# Mutating a nanobody against an Actinomycetota transcriptional repressor

Target, a transcriptional repressor (possibly one domain of it): MTTGSRGPEKRRNSSRRNLILEHLQGVDRFLSSQEIHKQMKSRGESLGLATVYRQLEILVDEGHLDSIVSPQGEKLFRHCGVDESHHHHIICRKCGMTRQIEISEVEEMAELAAKRYKFTEVTHNLEIFGLCEKCS

Starting nanobody: QVQLQESGGGLVQPGGSLRLSCAASGSIDSFASIGWYRQDPGKGRELVALIYIDGATQYAGSVKGRFTISRDNAKNTVYLEMSSLKPEDTAVYYCNAVRNVYKPTETGFWGQGTQVTVSS

Backbone model:
């Protein structure tokens, strides 16, 4: 793992990743890589869109971000709170306002279907998109 | 087309205060987000502060605690209250309003910018 001594490139990558994570921790909604890139442009260092997207994927793989696909097919990202075992959300498709929804019955249905049809290692996605009160 | 007009920039000494205004030609209730970006010559625009239609706000780390974004729907205006200004805050400040945050280029509008200069 980390040896306690870092080269310049490894430190720079950690700084980029931390800047993106810190930015998204301040925003409680799903955002596209394009919007994140627009919000993240910094005076001292210009991150390209491809770099932002790569860092977002790394953060998703590390479990720090949730990633979903919008109805238009675009990946959206949001900071993942402390061990939220249910990753289901209702999302405003205009402003990105996001609320976590708790539907334990969906988890039970997925497990029952896996057993009934003899599948293993099943996953499922449920996100609801609509317009919040302010965007209606 | 909606037009955004920034005002309130100027020359101020370190530690001073300014209030920037972004007046929209139409209702600001139709925008999903409105915010302020700033730009040094030859560089990209940096987010300063953002306010969403639901009232949530977001600030760049470098201005958090010193700047406050707010909106006045009756005047169709968004404000940036800037205090404890530093030379590093010198930039052209642009207002940006977006009707759909997932389509920021297609539904976004920019003002012409207002210069803020912090110098002794």
């Amino acid at each position: 793992m980390t040896t306690g001594s870092r080269g310049p490139e490894k430190r720079r990558n950690s700084s980029r990743r931390n800047l993106i994570l810190e930015h998204l921790q301040g925003v409680d909604r799903f955002l596209s890589s394009q919007e994140i890139h627009k919000q993240m442009k910094s005076r001292g260092e210009s991150l390209g869109l491809a770099t932002v997207y790569r860092q977002l994927e790394i953060l998703v793989d590390e479990g720090h971000l949730d990633s979903i696909v919008s109805p238009q097919g675009e990946k959206l990202f949001r900071h993942c709170g402390v061990d939220e075992s249910h990753h289901h959300h209702i999302i405003c498709r205009k402003c990105g306002m996001t609320r976590q929804i708790e539907i334990s019955e969906v988890e039970e249905m997925a497990e029952l279907a896996a057993k009934r049809y003899k599948f293993t290692e099943v996953t499922h996605n449920l996100e609801i998109f609509g317009l919040c009160e302010k965007c209606s | 087309q909606v037009q955004l007009q920034e005002s309130g920039g100027g020359l101020v000494q370190p530690g001073g205060s300014l209030r920037l205004s972004c007046a929209a030609s139409g209702s600001i209730d139709s925008f999903a987000s409105i915010g302020w970006y700033r730009q040094d010559p030859g560089k990209g625009r940096e987010l300063v502060a953002l306010i969403y239609i639901d009232g949530a706000t977001q600030y760049a780390g470098s201005v958090k605690g010193r700047f406050t974004i707010s909106r006045d729907n009756a005047k169709n205006t968004v404000y940036l209250e800037m205090s404890s200004l530093k030379p590093e805050d010198t930039a052209v400040y642009y207002c940006n309003a977006v009707r759909n945050v997932y389509k920021p280029t297609e539904t976004g509008f920019w003002g012409q910018g207002t210069q803020v200069t912090v110098s002794s």

The site spanned the target's helical residues His23, Gln34, Lys38 and Gln39, loop residues Arg29, Arg43 and Arg93 to Cys95, and strand residues Leu76 and Gly96. The nanobody met it with its framework and all three complementarity-determining regions (CDRs). Numbering is sequential along each chain and follows no antibody scheme.

All structures and interface effects here were computed, not measured.

## 1. A32L, V101K, T105H

Against the target, the A32L/V101K/T105H form was predicted to perform about on a par with the starting design. The nanobody adopted a different pose. Its Ala32 and Val101 had touched target Cys95, whereas Leu32 met Leu49, Ala50 and Tyr53, and Lys101 and His105 made backbone hydrogen bonds to target Gln34 and Glu74, respectively. The starting design remained the current lead.

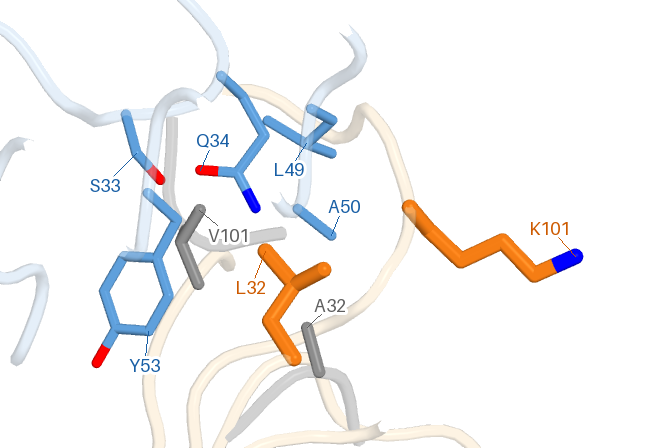
A32L and V101K near target Gln34, Leu49 and Tyr53, with the old binder laid onto the new pose (old side chains gray, new orange, target blue). These views use one predicted model apiece and draw its polar contacts as dashes; the text counts only contacts that most of the models share.

## 2. I53W, Q58E, Y102S

Under I53W, Q58E and Y102S, predicted binding was far worse, and the mutant could not be placed reliably. In the current lead, Ile53 touched target Cys95 and Lys134, Gln58 hydrogen-bonded to His23 and Gln39, and Tyr102 nestled among Phe30, Leu31, Leu76 and Arg93. Losing that ring plausibly hurt, but no mutation was isolated.

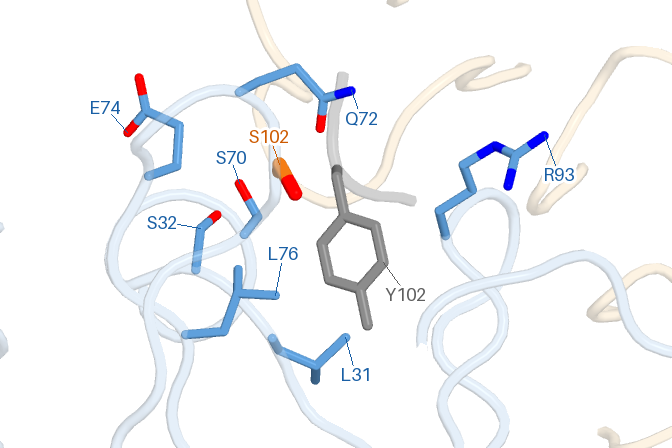
Y102S beside target Leu31, Leu76 and Arg93.

## 3. L50Y, Y102F, T105V

Modelled binding strength for the L50Y/Y102F/T105V mutant was far lower than for the current lead, with no convincing pose. Binder Leu50 had only grazed target Gln39, Tyr102 had hydrogen-bonded to the Phe30 backbone, and Thr105 had lacked a steady partner. Any of these mutations could have been responsible.

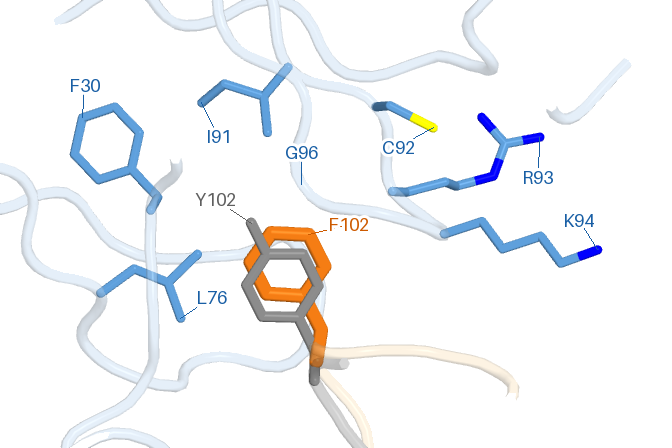
Y102F beside target Phe30, Leu76 and Arg93.

## 4. T105V

Following T105V alone, the complex was predicted to be far less stable, and its arrangement was uncertain. This mutation could therefore account for the previous result. Binder Thr105 had no lasting target contact, so the contacts did not explain the loss. Valine replaces threonine's hydroxyl with a methyl, and that hydroxyl may have helped shape CDR3.

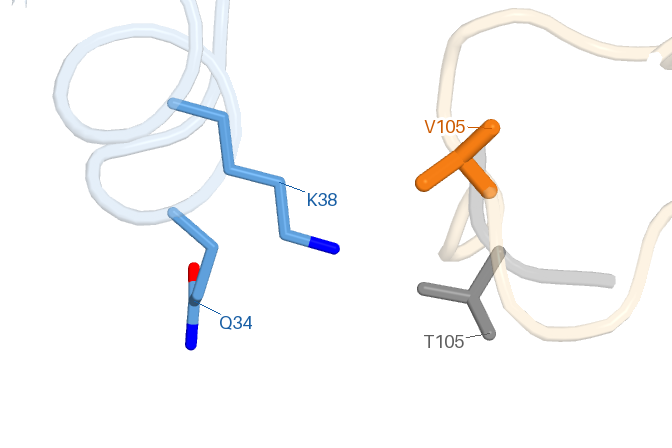
T105V near target Gln34 and Lys38.

## 5. A32M, Q58Y, Y102A

With A32M, Q58Y and Y102A, computed binding worsened greatly, and no dependable pose emerged. The mutant enlarged a small residue beside target Cys95, replaced the amide bonded to target His23 and Gln39, and removed the ring at binder position 102. Crowding or lost packing could each have contributed.

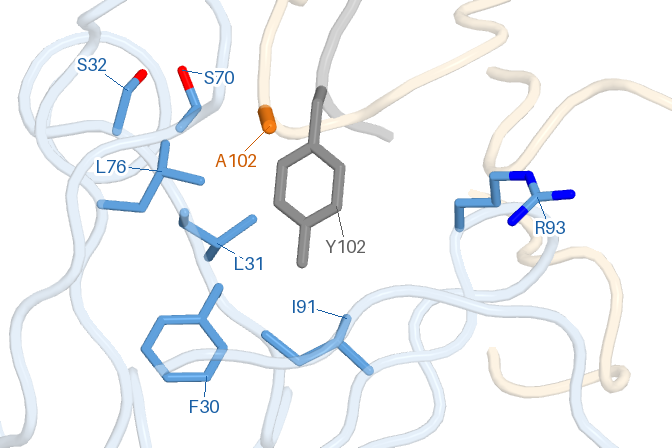
Y102A beside target Phe30, Leu31, Leu76 and Arg93.

## 6. R99K, Y102F

The R99K/Y102F form was predicted to perform better than the current lead, and replaced it. Binder residue 99 only brushed target Lys94 before and after. Phe102 gave up tyrosine's hydrogen bond to target Phe30, kept Leu76, Arg93 and Gly96, reached Ser70 and Phe129, and made a backbone hydrogen bond to Ser32. Binder Val101 also gained target Leu31 and Ser32, while Ala32 gained Lys94. Shedding the hydroxyl may have let CDR3 settle more closely, although R99K could share the credit.

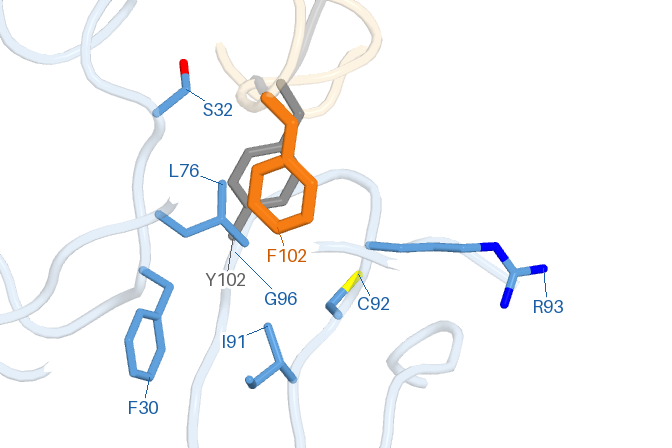
Y102F among target Phe30, Ser32, Leu76 and Arg93.

## 7. Y52K, I53V

Under Y52K and I53V, expected binding was far worse, with no trustworthy placement. In CDR2, Tyr52 had rested on target Arg29 and hydrogen-bonded to Gln39, while Ile53 had touched Cys95 and Lys134. Lysine would bring positive charge near the arginine and valine would shorten a hydrophobic contact, so either could have hurt.

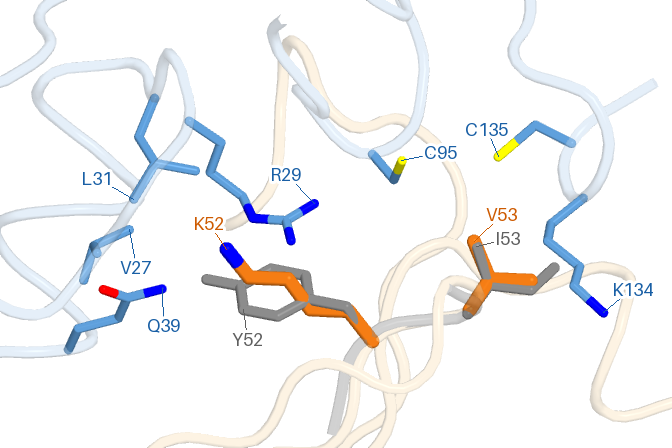
Y52K and I53V laid onto the earlier pose, near target Arg29, Gln39, Cys95 and Lys134.

## 8. K103L

Predicted binding strength for the K103L mutant was lower than for the current lead. Binder Lys103 had lain against target Gln72 and formed a salt bridge with Glu74, but leucine held neither. Neighboring Phe102 also traded target Ser70 for Phe30. The lost charge pair was the likeliest cause.

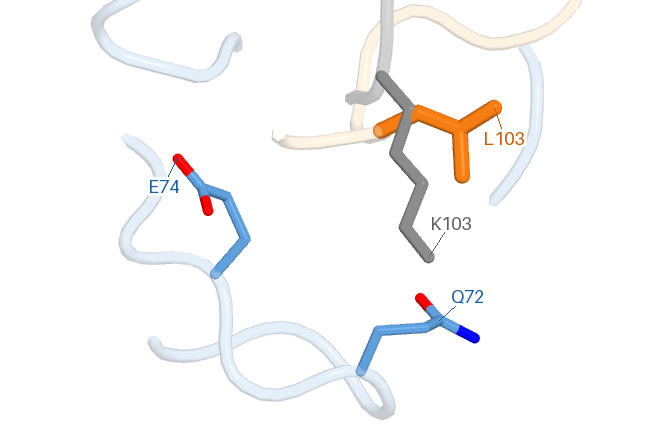
K103L beside target Gln72 and Glu74.

## 9. Y52V

Following Y52V, the modelled complex was far less stable and lacked a reliable pose. Valine offers neither tyrosine's flat face to target Arg29 nor its hydrogen bond to Gln39. Since an uncharged replacement also fared badly, repulsion was not needed to explain the earlier mutant carrying Y52K.

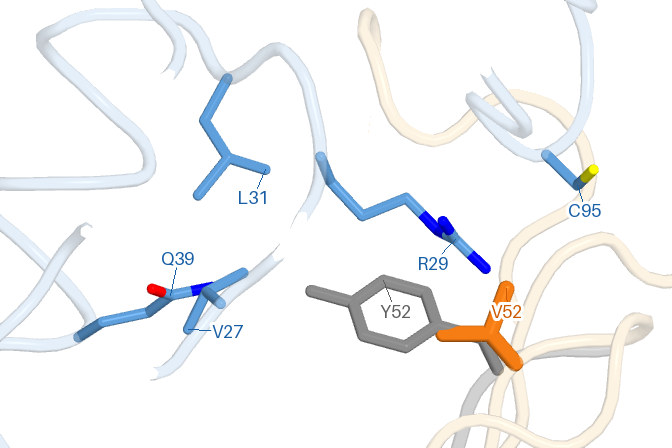
Y52V near target Val27, Arg29 and Gln39.

## 10. D54E

With D54E, computed binding worsened. This CDR2 residue kept its salt bridge to target Arg29 and even added a contact with Met97, so the contacts alone did not explain the decline. The longer, more flexible glutamate may have been costlier to hold in place.

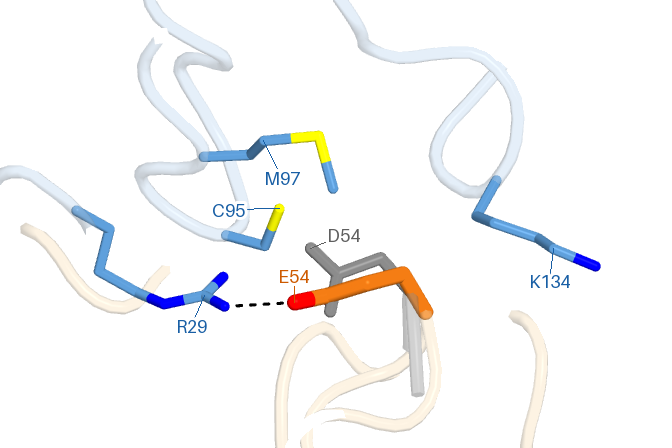
D54E beside target Arg29 and Met97.

## 11. Y52M, V98I, F102K

Against the target, the Y52M/V98I/F102K form was predicted to perform far worse than the current lead, and its pose was unresolved. Binder Val98 had scarcely reached target Lys38. Suspicion therefore fell on the lost rings, one against target Arg29 and the other against Leu76 and Phe129, though the effects were not separated.

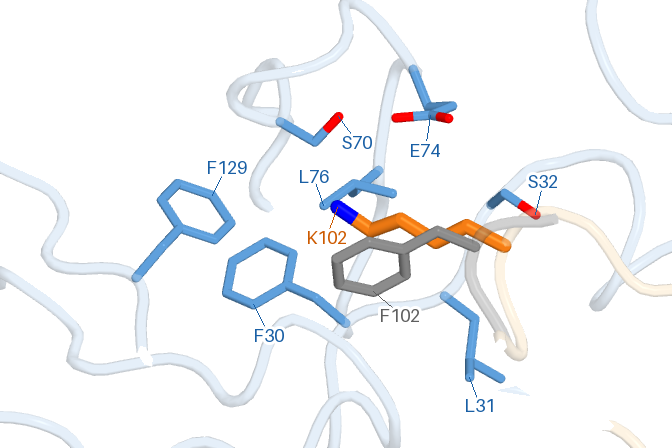
F102K laid onto the earlier pose, near target Phe30, Leu76 and Phe129.

## 12. K103R

Under K103R, predicted binding was better, and this mutant became the current lead. Binder Arg103 kept the salt bridge to target Glu74 while losing the contact with Gln72. Arginine's broad guanidinium group may have paired better with the carboxylate, a reading consistent with the decline seen for leucine.

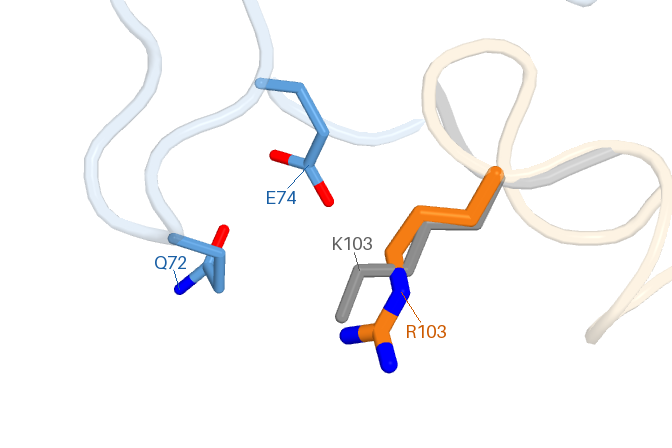
K103R beside target Gln72 and Glu74.

## 13. F102H

Modelled binding strength for the F102H mutant was lower than for the current lead. Like the original tyrosine, histidine hydrogen-bonded to the target's Phe30 backbone. It lost contacts including Ser32, Ser70 and Phe129, and binder Gln58 lost its bond to target Gln39. This pocket seemed to reward nonpolar packing over a side-chain hydrogen bond.

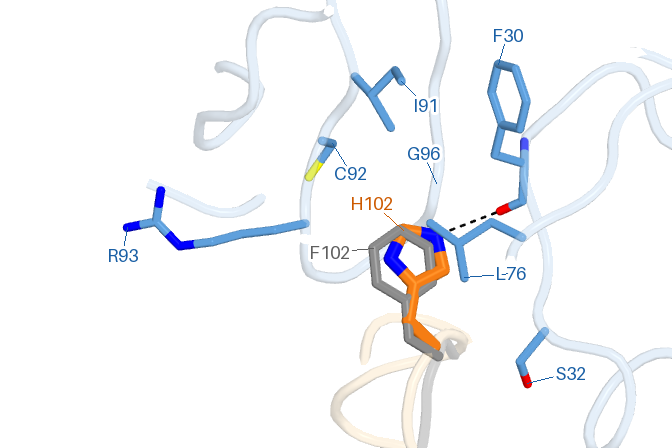
F102H among target Phe30, Ser32, Leu76 and Arg93.

## 14. S33A, L50I, Y52F

Following S33A, L50I and Y52F, the complex was predicted to be more stable, and all were carried forward. Binder residue 33 still had no steady partner, and Ile50 touched target Gln39 more lightly than leucine had. Phe52 lost the hydrogen bond to Gln39 but kept Arg29 and gained Val27. Binder Gln58 also let go of Gln39, gaining target Gly26 and a hydrogen bond to the His23 backbone. The hydroxyl at position 52 thus appeared dispensable, although no single mutation could be credited.

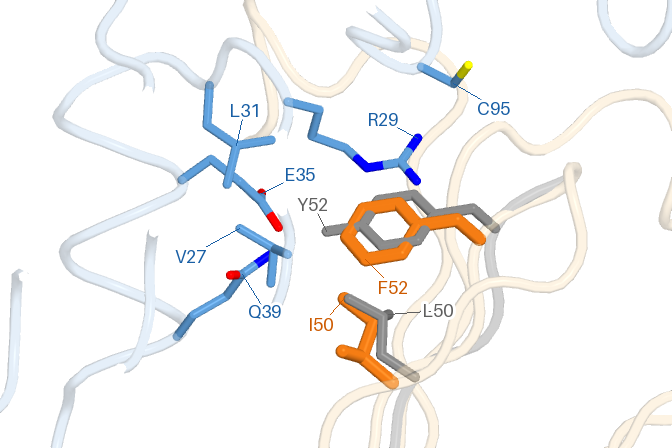
Y52F and L50I near target Val27, Arg29, Glu35 and Gln39.

## 15. D54I, R103K

With D54I and R103K, computed binding worsened sharply, leaving no credible pose. Isoleucine could not replace the salt bridge from binder Asp54 to target Arg29. Lysine at 103 had paired with target Glu74 in an earlier lead, so D54I was probably the larger cause, though it was not tested alone.

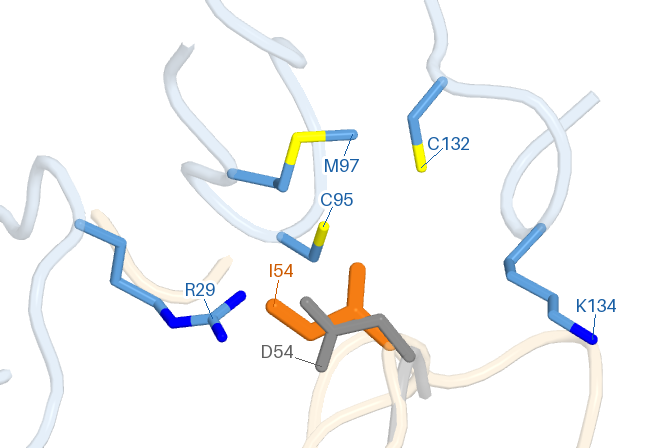
D54I laid onto the earlier pose, near target Arg29, Met97 and Lys134.

## 16. P104V

The P104V form was predicted to perform far worse than the current lead. Binder Pro104 had rested on target Gln34 and Glu35, whereas valine met Glu35 and Lys38. Despite some new contacts elsewhere, Phe102 lost target Ser32 and Ser70, and Ala32 lost Lys94. Proline's rigid backbone may have held CDR3 in a favorable shape.

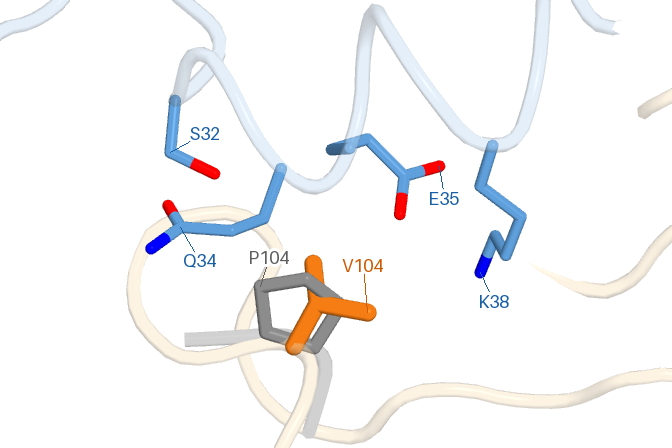
P104V near target Gln34, Glu35 and Lys38.

## The best design and what this target wants

The best design was mutant 14, predicted to bind far better than the start and placed with confidence. It carried S33A, L50I, Y52F, R99K, Y102F and K103R.

Final sequence: QVQLQESGGGLVQPGGSLRLSCAASGSIDSFAAIGWYRQDPGKGRELVAIIFIDGATQYAGSVKGRFTISRDNAKNTVYLEMSSLKPEDTAVYYCNAVKNVFRPTETGFWGQGTQVTVSS

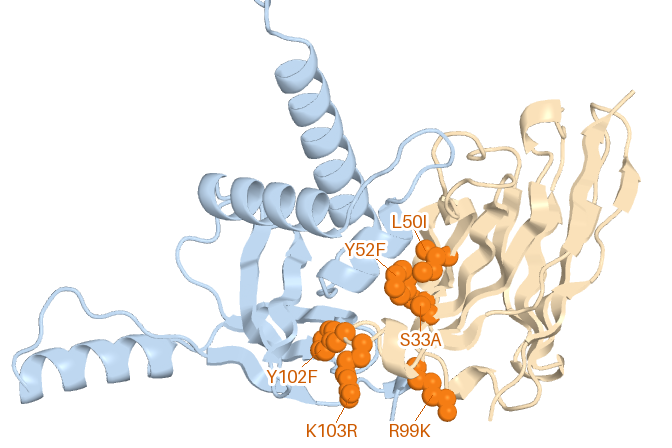
The final complex, with the target pale blue, the binder pale orange and side chains that differ from the start as orange spheres.

In CDR3, the predictions favored a nonpolar aromatic ring at 102 against target Leu76, Arg93 and Phe129, a positive charge at 103 (preferably arginine) for Glu74, and proline at 104. In CDR2, they favored an aromatic ring at 52 and aspartate at 54, both engaging target Arg29. Framework contacts from Asp40 and Glu46 to target Arg43, and from Tyr37 to Lys38, persisted but were never tested by mutation.

The predictions argued against removing either ring, placing histidine at 102, lengthening the acid at 54 or giving up either CDR salt bridge. They also disfavored valine in place of Pro104 or Thr105, even though Thr105 had no steady contact with the target.